# Reading a Nanobody Interface: Mutations Against a UPF0033 Domain

One tryptophan gives this target site its character. It is large, flat and aromatic, yet its ring nitrogen can also hydrogen-bond, so a binder can meet it with greasy side chains, polar ones, or both. The target is a UPF0033 domain-containing protein, and the binder is a nanobody. Every structure and outcome below is computed, taken from a model's own scoring of the interface; nothing here has been measured.

Target sequence: MEDYEITETLDVTGQNCPMPVVKTKQAVDELDAGAVLEVLATDPGSVSDLGGWAETTDGVELLDQDADEADGRYTHYVRKTE

Starting nanobody sequence: QVQLVESGGGLVQAGGSLRLSCAVSGRADNIFFLGWFRQAPGKEREFVATILVIDEELLYADSVKGRFTISRDTAKNMVFLQMNSLKIEDTALYYCAVMAFYYDEDSGRNLSDIYWGQGTQVTVSS

Computed backbone of the complex, before any changes:
């Protein structure tokens, strides 16, 4: 498994859709290529929203999603690839 | 590319109602969401209500649930926010916003962007 270093952490816990996607897109726009953004969320909709966003948008890659359904916590790792 | 024009703001007494409208024009292909945000003086812009286009799910901030209703007229490219039981705390500049995907021919890439209107003022008095 390839390790990566987190460049920045974005805390969007307590925020519901569409705010996790809105803030993630804004944060990634300000990062340099190769950077990895860790996104902390509590909205279960963030899983499909960020997945769909990353799949549709060139220049970003969703590296991993860690879903703790029991605690309602979701962590997303997004790399700016370009 | 996408232009948003809000209207319907104004002065209203607490407990009253207003209806905001947003006209969406330009190339609005592949819309991810349509929604309303607001910003009170000295505060950050905050989420109010949105329509997720993919499944037409309606979402509301906790502070407005049960009082505000978002809707759209797709044929006329209009988005609406019906605001009932208004409180002094609802006083803010209200923005319409659209997040859309588009293909950029110059770069050959699929990109996304968030477009904002100029806002319409809602002032709730006691």
């Amino acid at each position: 498994m390839e390790d990566y270093e987190i460049t920045e952490t974005l805390d969007v816990t307590g925020q519901n859709c569409p705010m996790p996607v809105v803030k993630t897109k804004q944060a990634v726009d300000e990062l340099d290529a190769g950077a990895v953004l860790e996104v902390l969320a509590t909205d279960p909709g963030s899983v499909s929203d960020l997945g769909g966003w990353a799949e549709t948008t060139d220049g970003v890659e969703l590296l991993d999603q860690d879903a703790d359904e029991a605690d309602g916590r979701y962590t997303h790792y997004v790399r700016k690839t370009e | 590319q996408v232009q948003l024009v809000e209207s319907g703001g104004g002065l209203v007494q607490a407990g009253g109602s207003l209806r905001l409208s947003c006209a969406v024009s330009g190339r609005a292909d592949n819309i991810f969401f349509l929604g309303w945000f607001r910003q009170a003086p000295g505060k950050e812009r905050e989420f109010v209500a949105t329509i997720l286009v993919i499944d037409e799910e309606l979402l509301y901030a906790d502070s407005v649930k049960g009082r505000f209703t978002i809707s759209r007229d797709t044929a006329k490219n209009m988005v609406f926010l019906q605001m009932n039981s208004l409180k002094i705390e609802d006083t803010a500049l209200y923005y319409c916003a659209v997040m859309a995907f588009y293909y950029d021919e110059d770069s050959g890439r699929n990109l996304s962007d968030i477009y904002w209107g100029q806002g319409t003022q809602v002032t709730v008095s006691s």

Residues are counted sequentially along each chain. The tryptophan is target W53. Around it lie target helix residues M19, V21, V22, K25 and D49, and loop residues C17, P18, T57 and D58, with E82 at the edge. In the starting nanobody, framework residues F37 and F47 and CDR residues F33, T50, L52 and L59 cover the C17–V22 end. F32 (CDR1) packs against V21 and D49. In CDR3, M99 and F101 meet W53, R109 pairs with E82, N110 bonds to D58 through its backbone, and S112 reaches K25 and W53.

Each candidate is compared with the baseline, the best design so far. A mutation is carried forward only when its candidate becomes the new baseline.

## 1. L111F + S112Q + D113G

This candidate changes three neighbors near the end of CDR3. Predicted binding is greatly reduced, and the baseline stays. In the baseline, S112 hydrogen-bonds to target W53 and, through its backbone, to K25, while L111 and D113 make only slight contact. The model finds no reliable placement for the new residues. Larger Q112 and flexible G113 may both disturb this stretch, but the three effects cannot be separated.

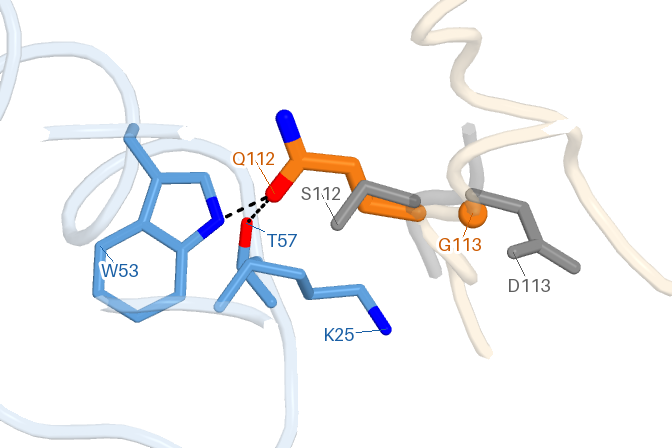
Close-up of S112Q and D113G, with the old side chains in gray, the new ones in orange, and target residues K25, W53 and T57 in blue. Throughout, dashed lines are the polar contacts of just the one model drawn; the text goes by what most predictions agree on, which may be fewer bonds.

## 2. L52I + M99L + L111K

Here one CDR2 and two CDR3 residues change. Predicted binding is essentially unchanged, so the baseline is kept. I52 still covers target C17, as L52 did. L99 keeps W53 but gives up M99's contacts with V21 and K25, and K111 finds no lasting partner. Binder D113 also comes near target D29, where like charges should repel. Swapping one greasy side chain for another probably costs little at 52 and 99.

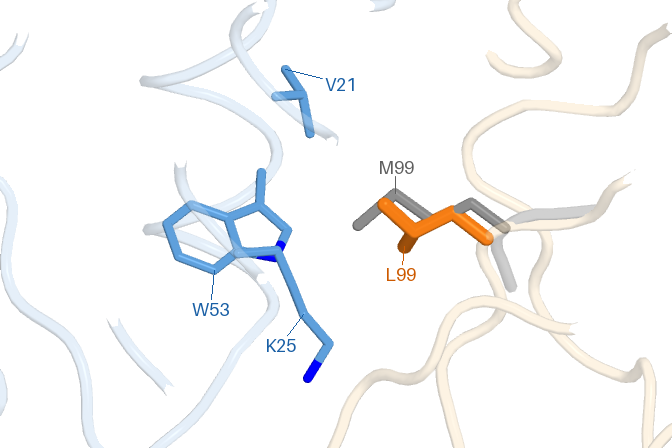
Close-up of M99L beside target residues V21, K25 and W53.

## 3. F32W

The mutation enlarges an aromatic residue in CDR1. It leaves predicted binding about where it was, and the baseline does not change. W32 packs against the same target residues as F32, V21 and D49. The likely reason is that one flat aromatic ring stands in for another, with the extra size adding no new partner.

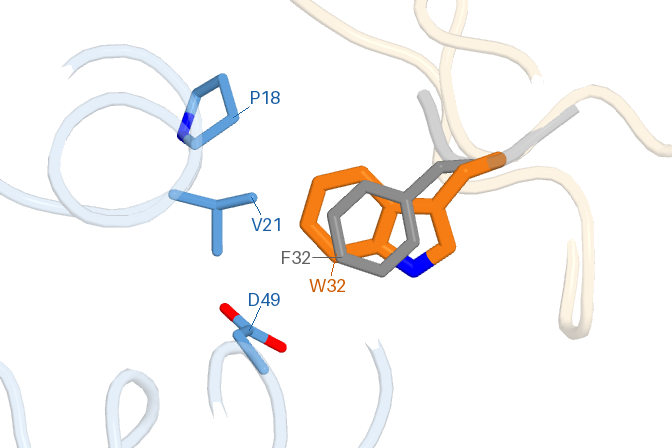
Close-up of F32W beside target residues P18, V21 and D49.

## 4. R109N

This CDR3 mutation replaces a long, positive side chain with a short, neutral one. Predicted binding is unchanged, and the baseline stands. R109 packs on target D58 and E82 and forms a salt bridge with E82; N109 keeps only D58. The lost charge pair seems to be worth little here, perhaps because water already satisfies charges at the rim of an interface.

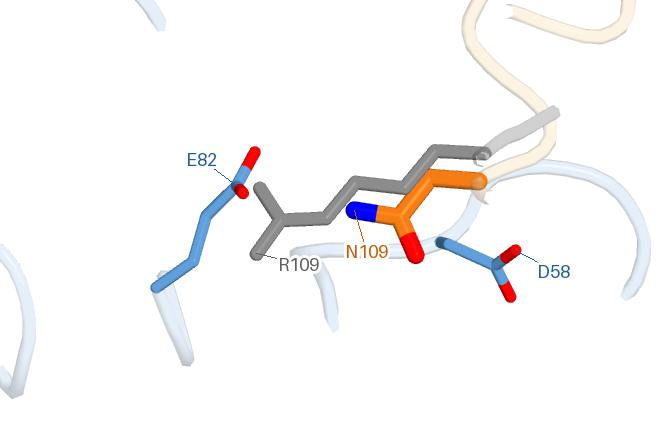
Close-up of R109N beside target residues D58 and E82.

## 5. F32I + I114M

One mutation lies in CDR1, the other at the end of CDR3. Predicted binding is reduced, and neither is carried forward. Before the change, F32 packs on target V21 and D49, and I114 on V22. Neither replacement is placed with confidence. I32 lacks the flat ring that F32 and W32 share, which may matter, but I114M could equally be responsible.

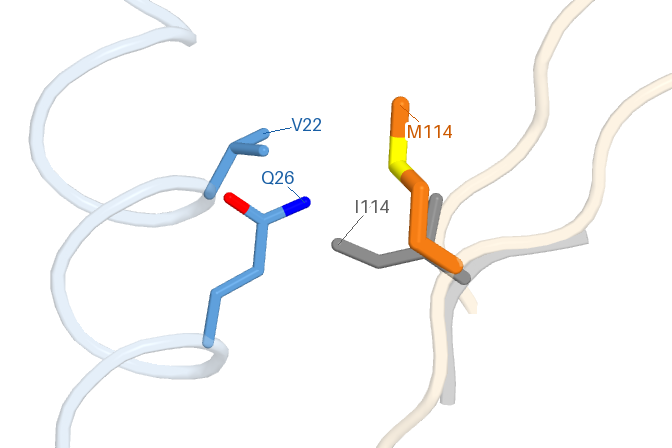
Close-up of I114M beside target residues V22 and Q26.

## 6. F32N + L59R + R109Y

The three mutations touch all three CDRs. Together they leave predicted binding greatly reduced, so the baseline remains. They replace F32, which lies on target V21 and D49; L59, which covers C17; and R109, which holds D58 and E82. No dependable pose emerges for the new side chains. Two greasy contacts become polar or charged, a plausible source of loss, though the share of each mutation is unknown.

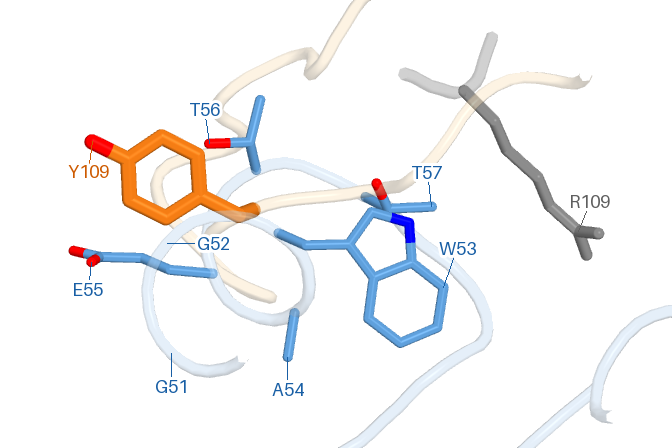
Close-up of R109Y, with the variant laid onto the earlier design's pose, beside target residues G51 to T57.

## 7. F32H

Position 32 now receives a smaller, more polar aromatic ring. Predicted binding is unchanged, and the baseline holds. H32 keeps target D49 and adds a hydrogen bond to it, but it loses V21, and binder L52 no longer packs on C17. The new polar contact may roughly pay for the greasy ones that disappear.

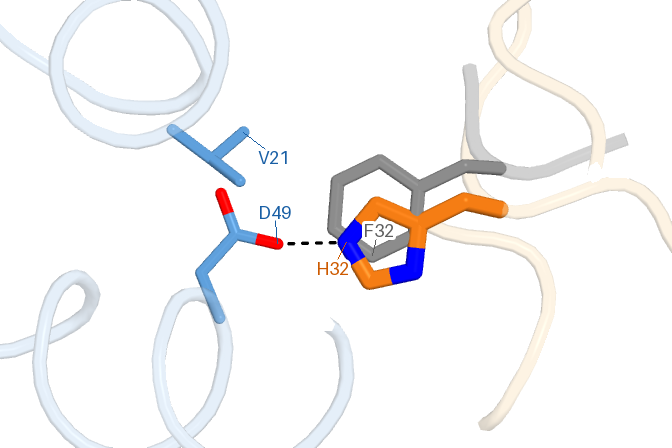
Close-up of F32H beside target residues V21 and D49.

## 8. F101Y + G108L + R109F

All three mutations fall in CDR3. Predicted binding is greatly reduced, and the baseline is retained. F101 had packed on target W53 and T56, R109 had held D58 and E82, and G108 had only grazed D58. The model gives no trustworthy position for any replacement. Adding bulk at glycine 108 may strain the loop, but the bundle does not show which mutation does the damage.

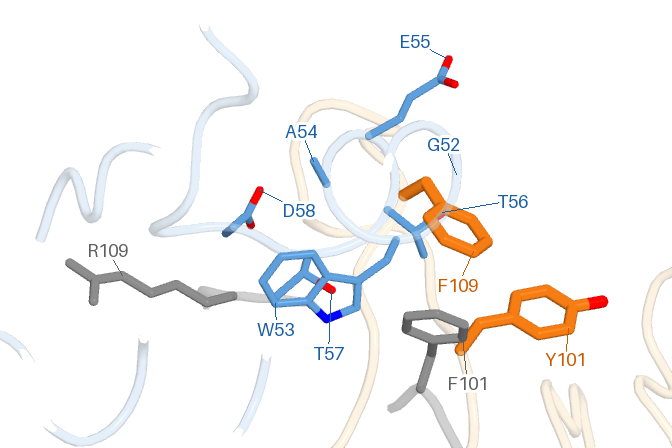
Close-up of F101Y and R109F, with the variant laid onto the earlier design's pose, beside target residues G52 to D58.

## 9. S112D

A small polar side chain in CDR3 becomes a negatively charged one. Predicted binding is improved, and this candidate becomes the new baseline. S112 already bonds to target W53 and, through its backbone, to K25. D112 keeps both links and adds a salt bridge with K25 and a hydrogen bond to T57, while binder F101 now also reaches T57. As the only mutation, S112D earns the credit, and the likely reason is its negative charge facing a lysine.

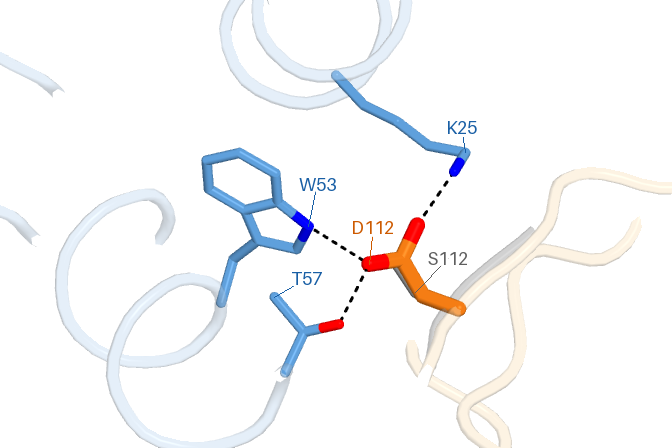
Close-up of S112D beside target residues K25, W53 and T57.

## 10. F101M + D113Q

With D112 in place, two other CDR3 residues change. Predicted binding is reduced, and the baseline stays. F101 packs on target W53, T56 and T57, whereas M101 keeps only T56. Q113 grazes K25 much as D113 did. The loss of an aromatic ring against W53 is the more visible change, although D113Q also removes a negative charge near a lysine and cannot be excluded.

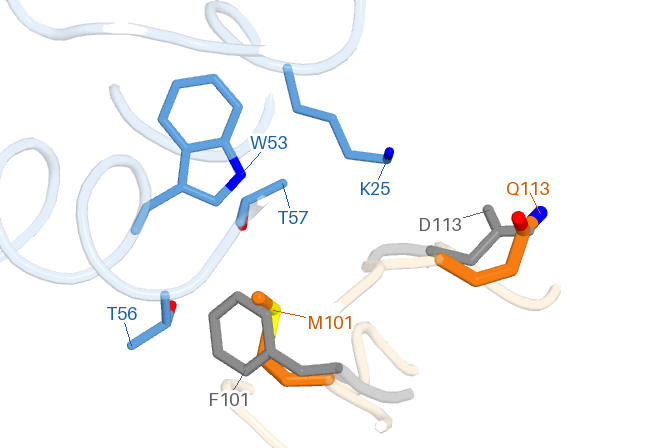
Close-up of F101M and D113Q beside target residues K25, W53, T56 and T57.

## 11. E57R + F101L

This pair joins a charge reversal in CDR2 to a smaller side chain in CDR3. Predicted binding is reduced, and neither mutation is kept. R57 gains a salt bridge with target D49, where E57 had no steady partner. L101, however, only brushes T56 and loses F101's hold on W53 and T57. Losing the ring may outweigh gaining the charge pair, but this candidate alone cannot prove it.

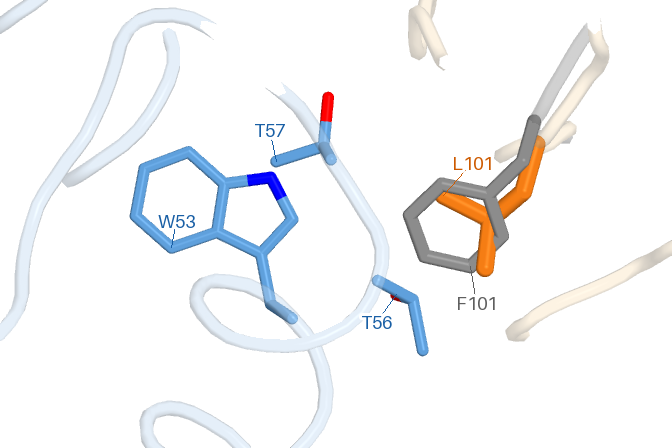
Close-up of F101L beside target residues W53, T56 and T57.

## 12. N110G

In CDR3, asparagine gives way to glycine, which has no side chain. Predicted binding is reduced, so the baseline remains. N110 holds target D58 through hydrogen bonds made by its own backbone, and G110 has no confident placement. Glycine could in principle make the same bonds, so the likeliest cost is its greater flexibility.

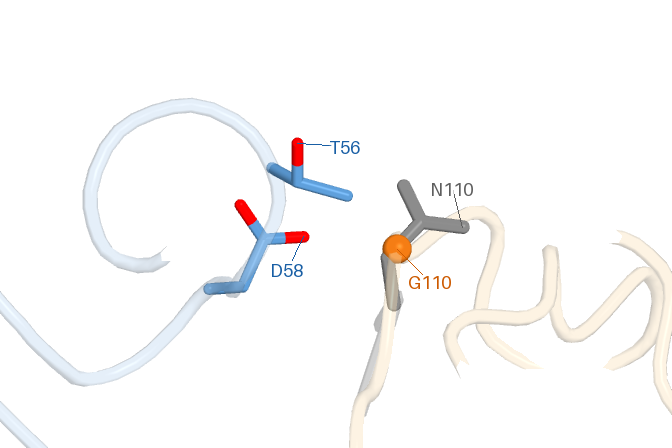
Close-up of N110G beside target residues T56 and D58.

## 13. E57R

The CDR2 charge reversal is now tested alone. Predicted binding is unchanged, and the baseline is not replaced. R57 again forms a salt bridge with target D49, yet the new pair brings no clear gain, perhaps because both charges must give up water to meet. Set beside candidate 11, this result points to F101L as the likely source of that loss.

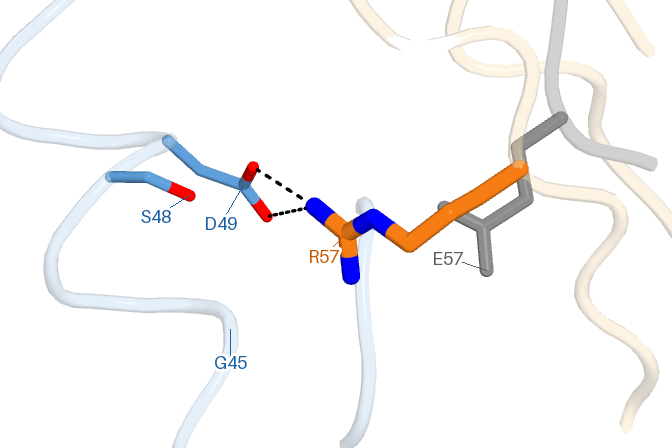
Close-up of E57R beside target residues G45, S48 and D49.

## 14. E57R + M99L + N110R

One CDR2 mutation is combined with two in CDR3. Predicted binding is improved, and all three enter the new baseline. R57 pairs with target D49, L99 keeps W53 but not V21 or K25, and R110 retains the backbone bonds to D58 while packing on T56. Elsewhere, binder F32 reaches W53, and the R109 side chain bonds to T81 and to the backbone of D58. R110's added reach may help, but the gain belongs to the set.

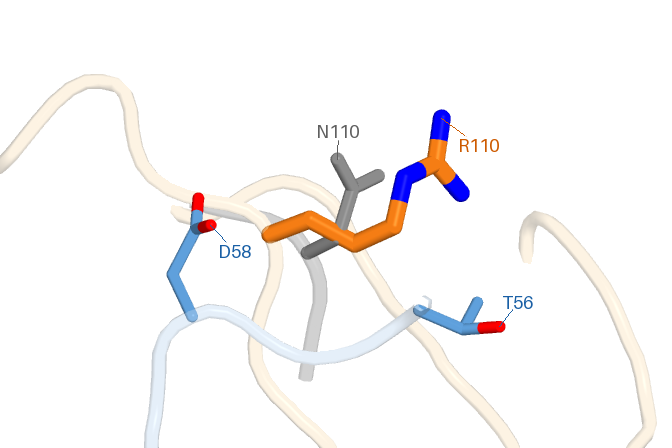
Close-up of N110R beside target residues T56 and D58.

## 15. I54H + F101L + R110Q

The new baseline now takes one CDR2 and two CDR3 mutations. Predicted binding is greatly reduced, and none is carried forward. H54 only skims target S48, D49 and G52. L101 loses W53 and T57, and Q110 keeps its backbone bonds but not the packing on T56. R109 also drops its hydrogen bonds to D58 and T81. Smaller side chains at 101 and 110 probably cover less surface, though the damage cannot be divided among the three.

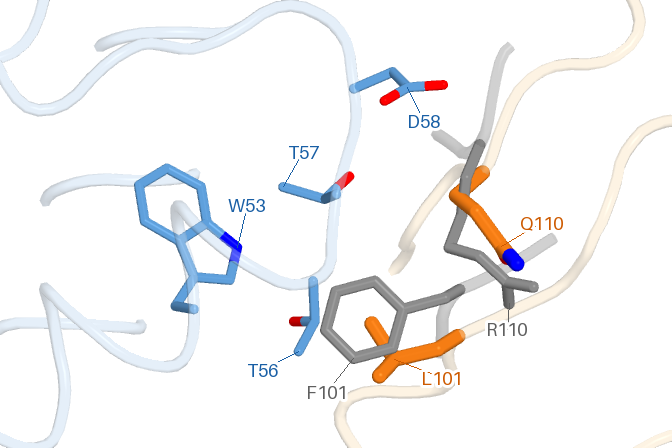
Close-up of F101L and R110Q beside target residues W53, T56, T57 and D58.

## 16. F32Y + L52F + R57M

These mutations fall in CDR1 and CDR2. Predicted binding is greatly reduced, and the baseline stands. F32 packs on target V21, D49 and W53, L52 covers C17, and R57 pairs with D49. The replacements have no reliable pose. M57 cannot form a salt bridge, and F52 may be too large beside C17, but the contacts do not settle the cause.

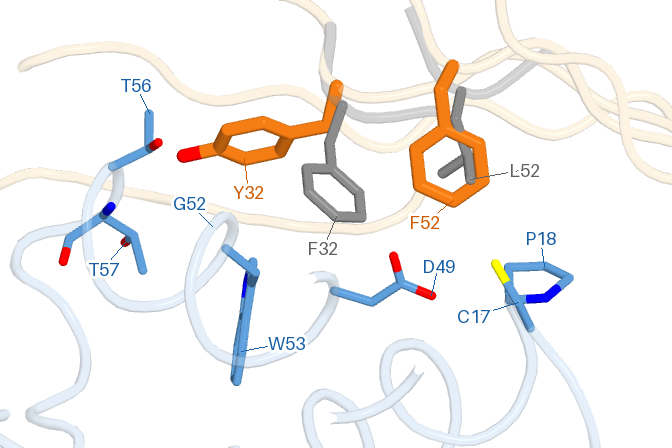
Close-up of F32Y and L52F, with the variant laid onto the earlier design's pose, beside target residues C17, P18, D49, G52, W53, T56 and T57.

## 17. F32L + R109Y

One aromatic residue is removed from CDR1 and another is introduced in CDR3. Predicted binding is greatly reduced, with no change of baseline. F32 had touched target V21, D49 and W53; R109 had packed on D58 and E82 and bonded to T81 and the D58 backbone. Neither new side chain is placed confidently. L32 lacks a ring and Y109 lacks a positive charge, so either could contribute.

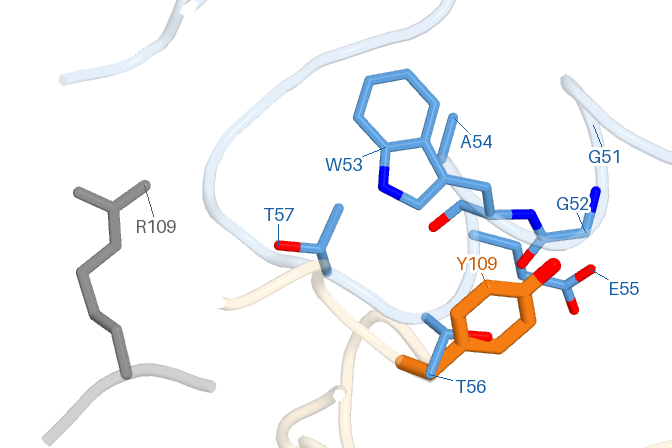
Close-up of R109Y, with the variant laid onto the earlier design's pose, beside target residues G51 to T57.

## 18. N30R + L59F

A CDR1 residue gains a positive charge while a CDR2 residue becomes aromatic. Predicted binding is improved, and both mutations join the baseline. R30 makes only slight contact with target T56, where N30 had no steady partner. F59 packs on C17 just as L59 did. A larger greasy surface over C17 may help, but the contact list barely changes and the two effects remain unseparated.

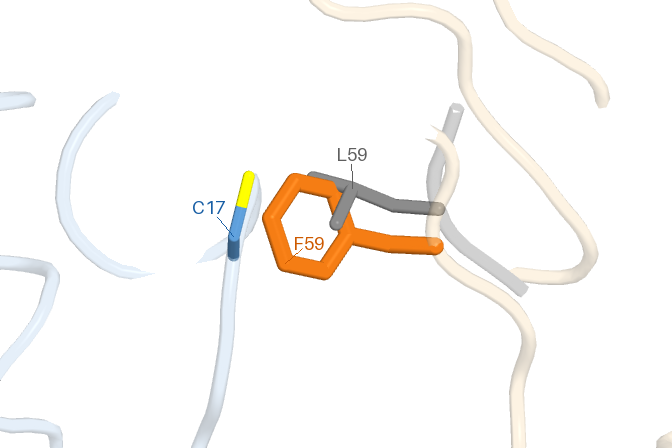
Close-up of L59F beside target residue C17.

## 19. T50W

A small CDR2 residue becomes the largest one available. Predicted binding is greatly reduced, and the baseline is unchanged. W50 still packs on target P18, while binder F32 gains G52 and F33 gains V21. In exchange, L52 loses C17, and R109 loses its bonds to T81 and the D58 backbone. The probable reason is size: the bulky ring seems to shift its neighbors.

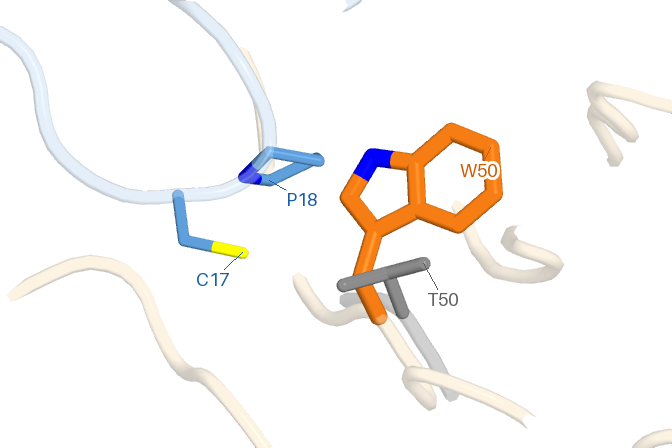
Close-up of T50W beside target residues C17 and P18.

## The best candidate

The best design is the one reached with N30R + L59F. Relative to the start it carries N30R, E57R, L59F, M99L, N110R and S112D. Its predicted binding is greatly improved over the starting design, and the model is confident in the interface.

Final nanobody sequence: QVQLVESGGGLVQAGGSLRLSCAVSGRADRIFFLGWFRQAPGKEREFVATILVIDERLFYADSVKGRFTISRDTAKNMVFLQMNSLKIEDTALYYCAVLAFYYDEDSGRRLDDIYWGQGTQVTVSS

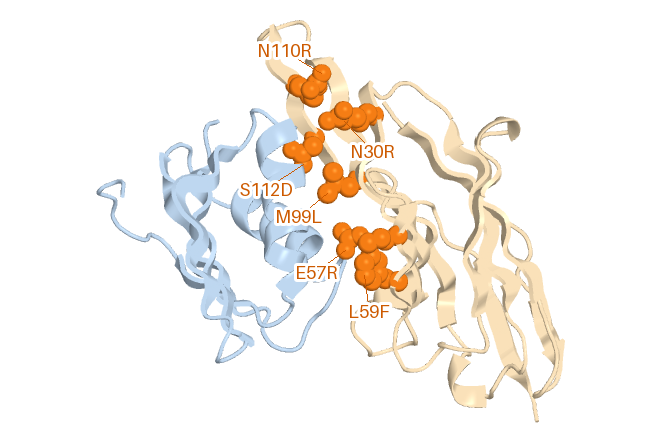
The whole final complex, with the target in pale blue, the binder in pale orange, and the side chains that differ from the start as orange spheres.

## What this target wants from a binder

The clearest lesson is at position 112. The predictions favor a negative side chain there, facing target K25 while also bonding to W53 and T57. Position 101 appears to want phenylalanine over W53: every replacement came with a loss, and the E57R comparison points to leucine itself as harmful. Position 32 accepts phenylalanine, tryptophan or histidine when changed alone. Isoleucine, leucine, asparagine and tyrosine appeared only in losing combinations, so their own effects stay uncertain.

Position 110 should keep its backbone bonds to D58. Glycine is disfavored there, and arginine belongs to a winning set. Arginine at 57 can pair with D49 but adds nothing clear by itself. At 109, asparagine was tolerated in the starting design, while tyrosine and phenylalanine appeared only in combinations that lost heavily.

Over C17 and P18, the predictions favor greasy side chains of fitting size: leucine at 52, probably phenylalanine at 59, and a small residue at 50, where tryptophan is strongly disfavored. In short, put a ring on W53, a negative charge by K25, and avoid crowding the C17–P18 end.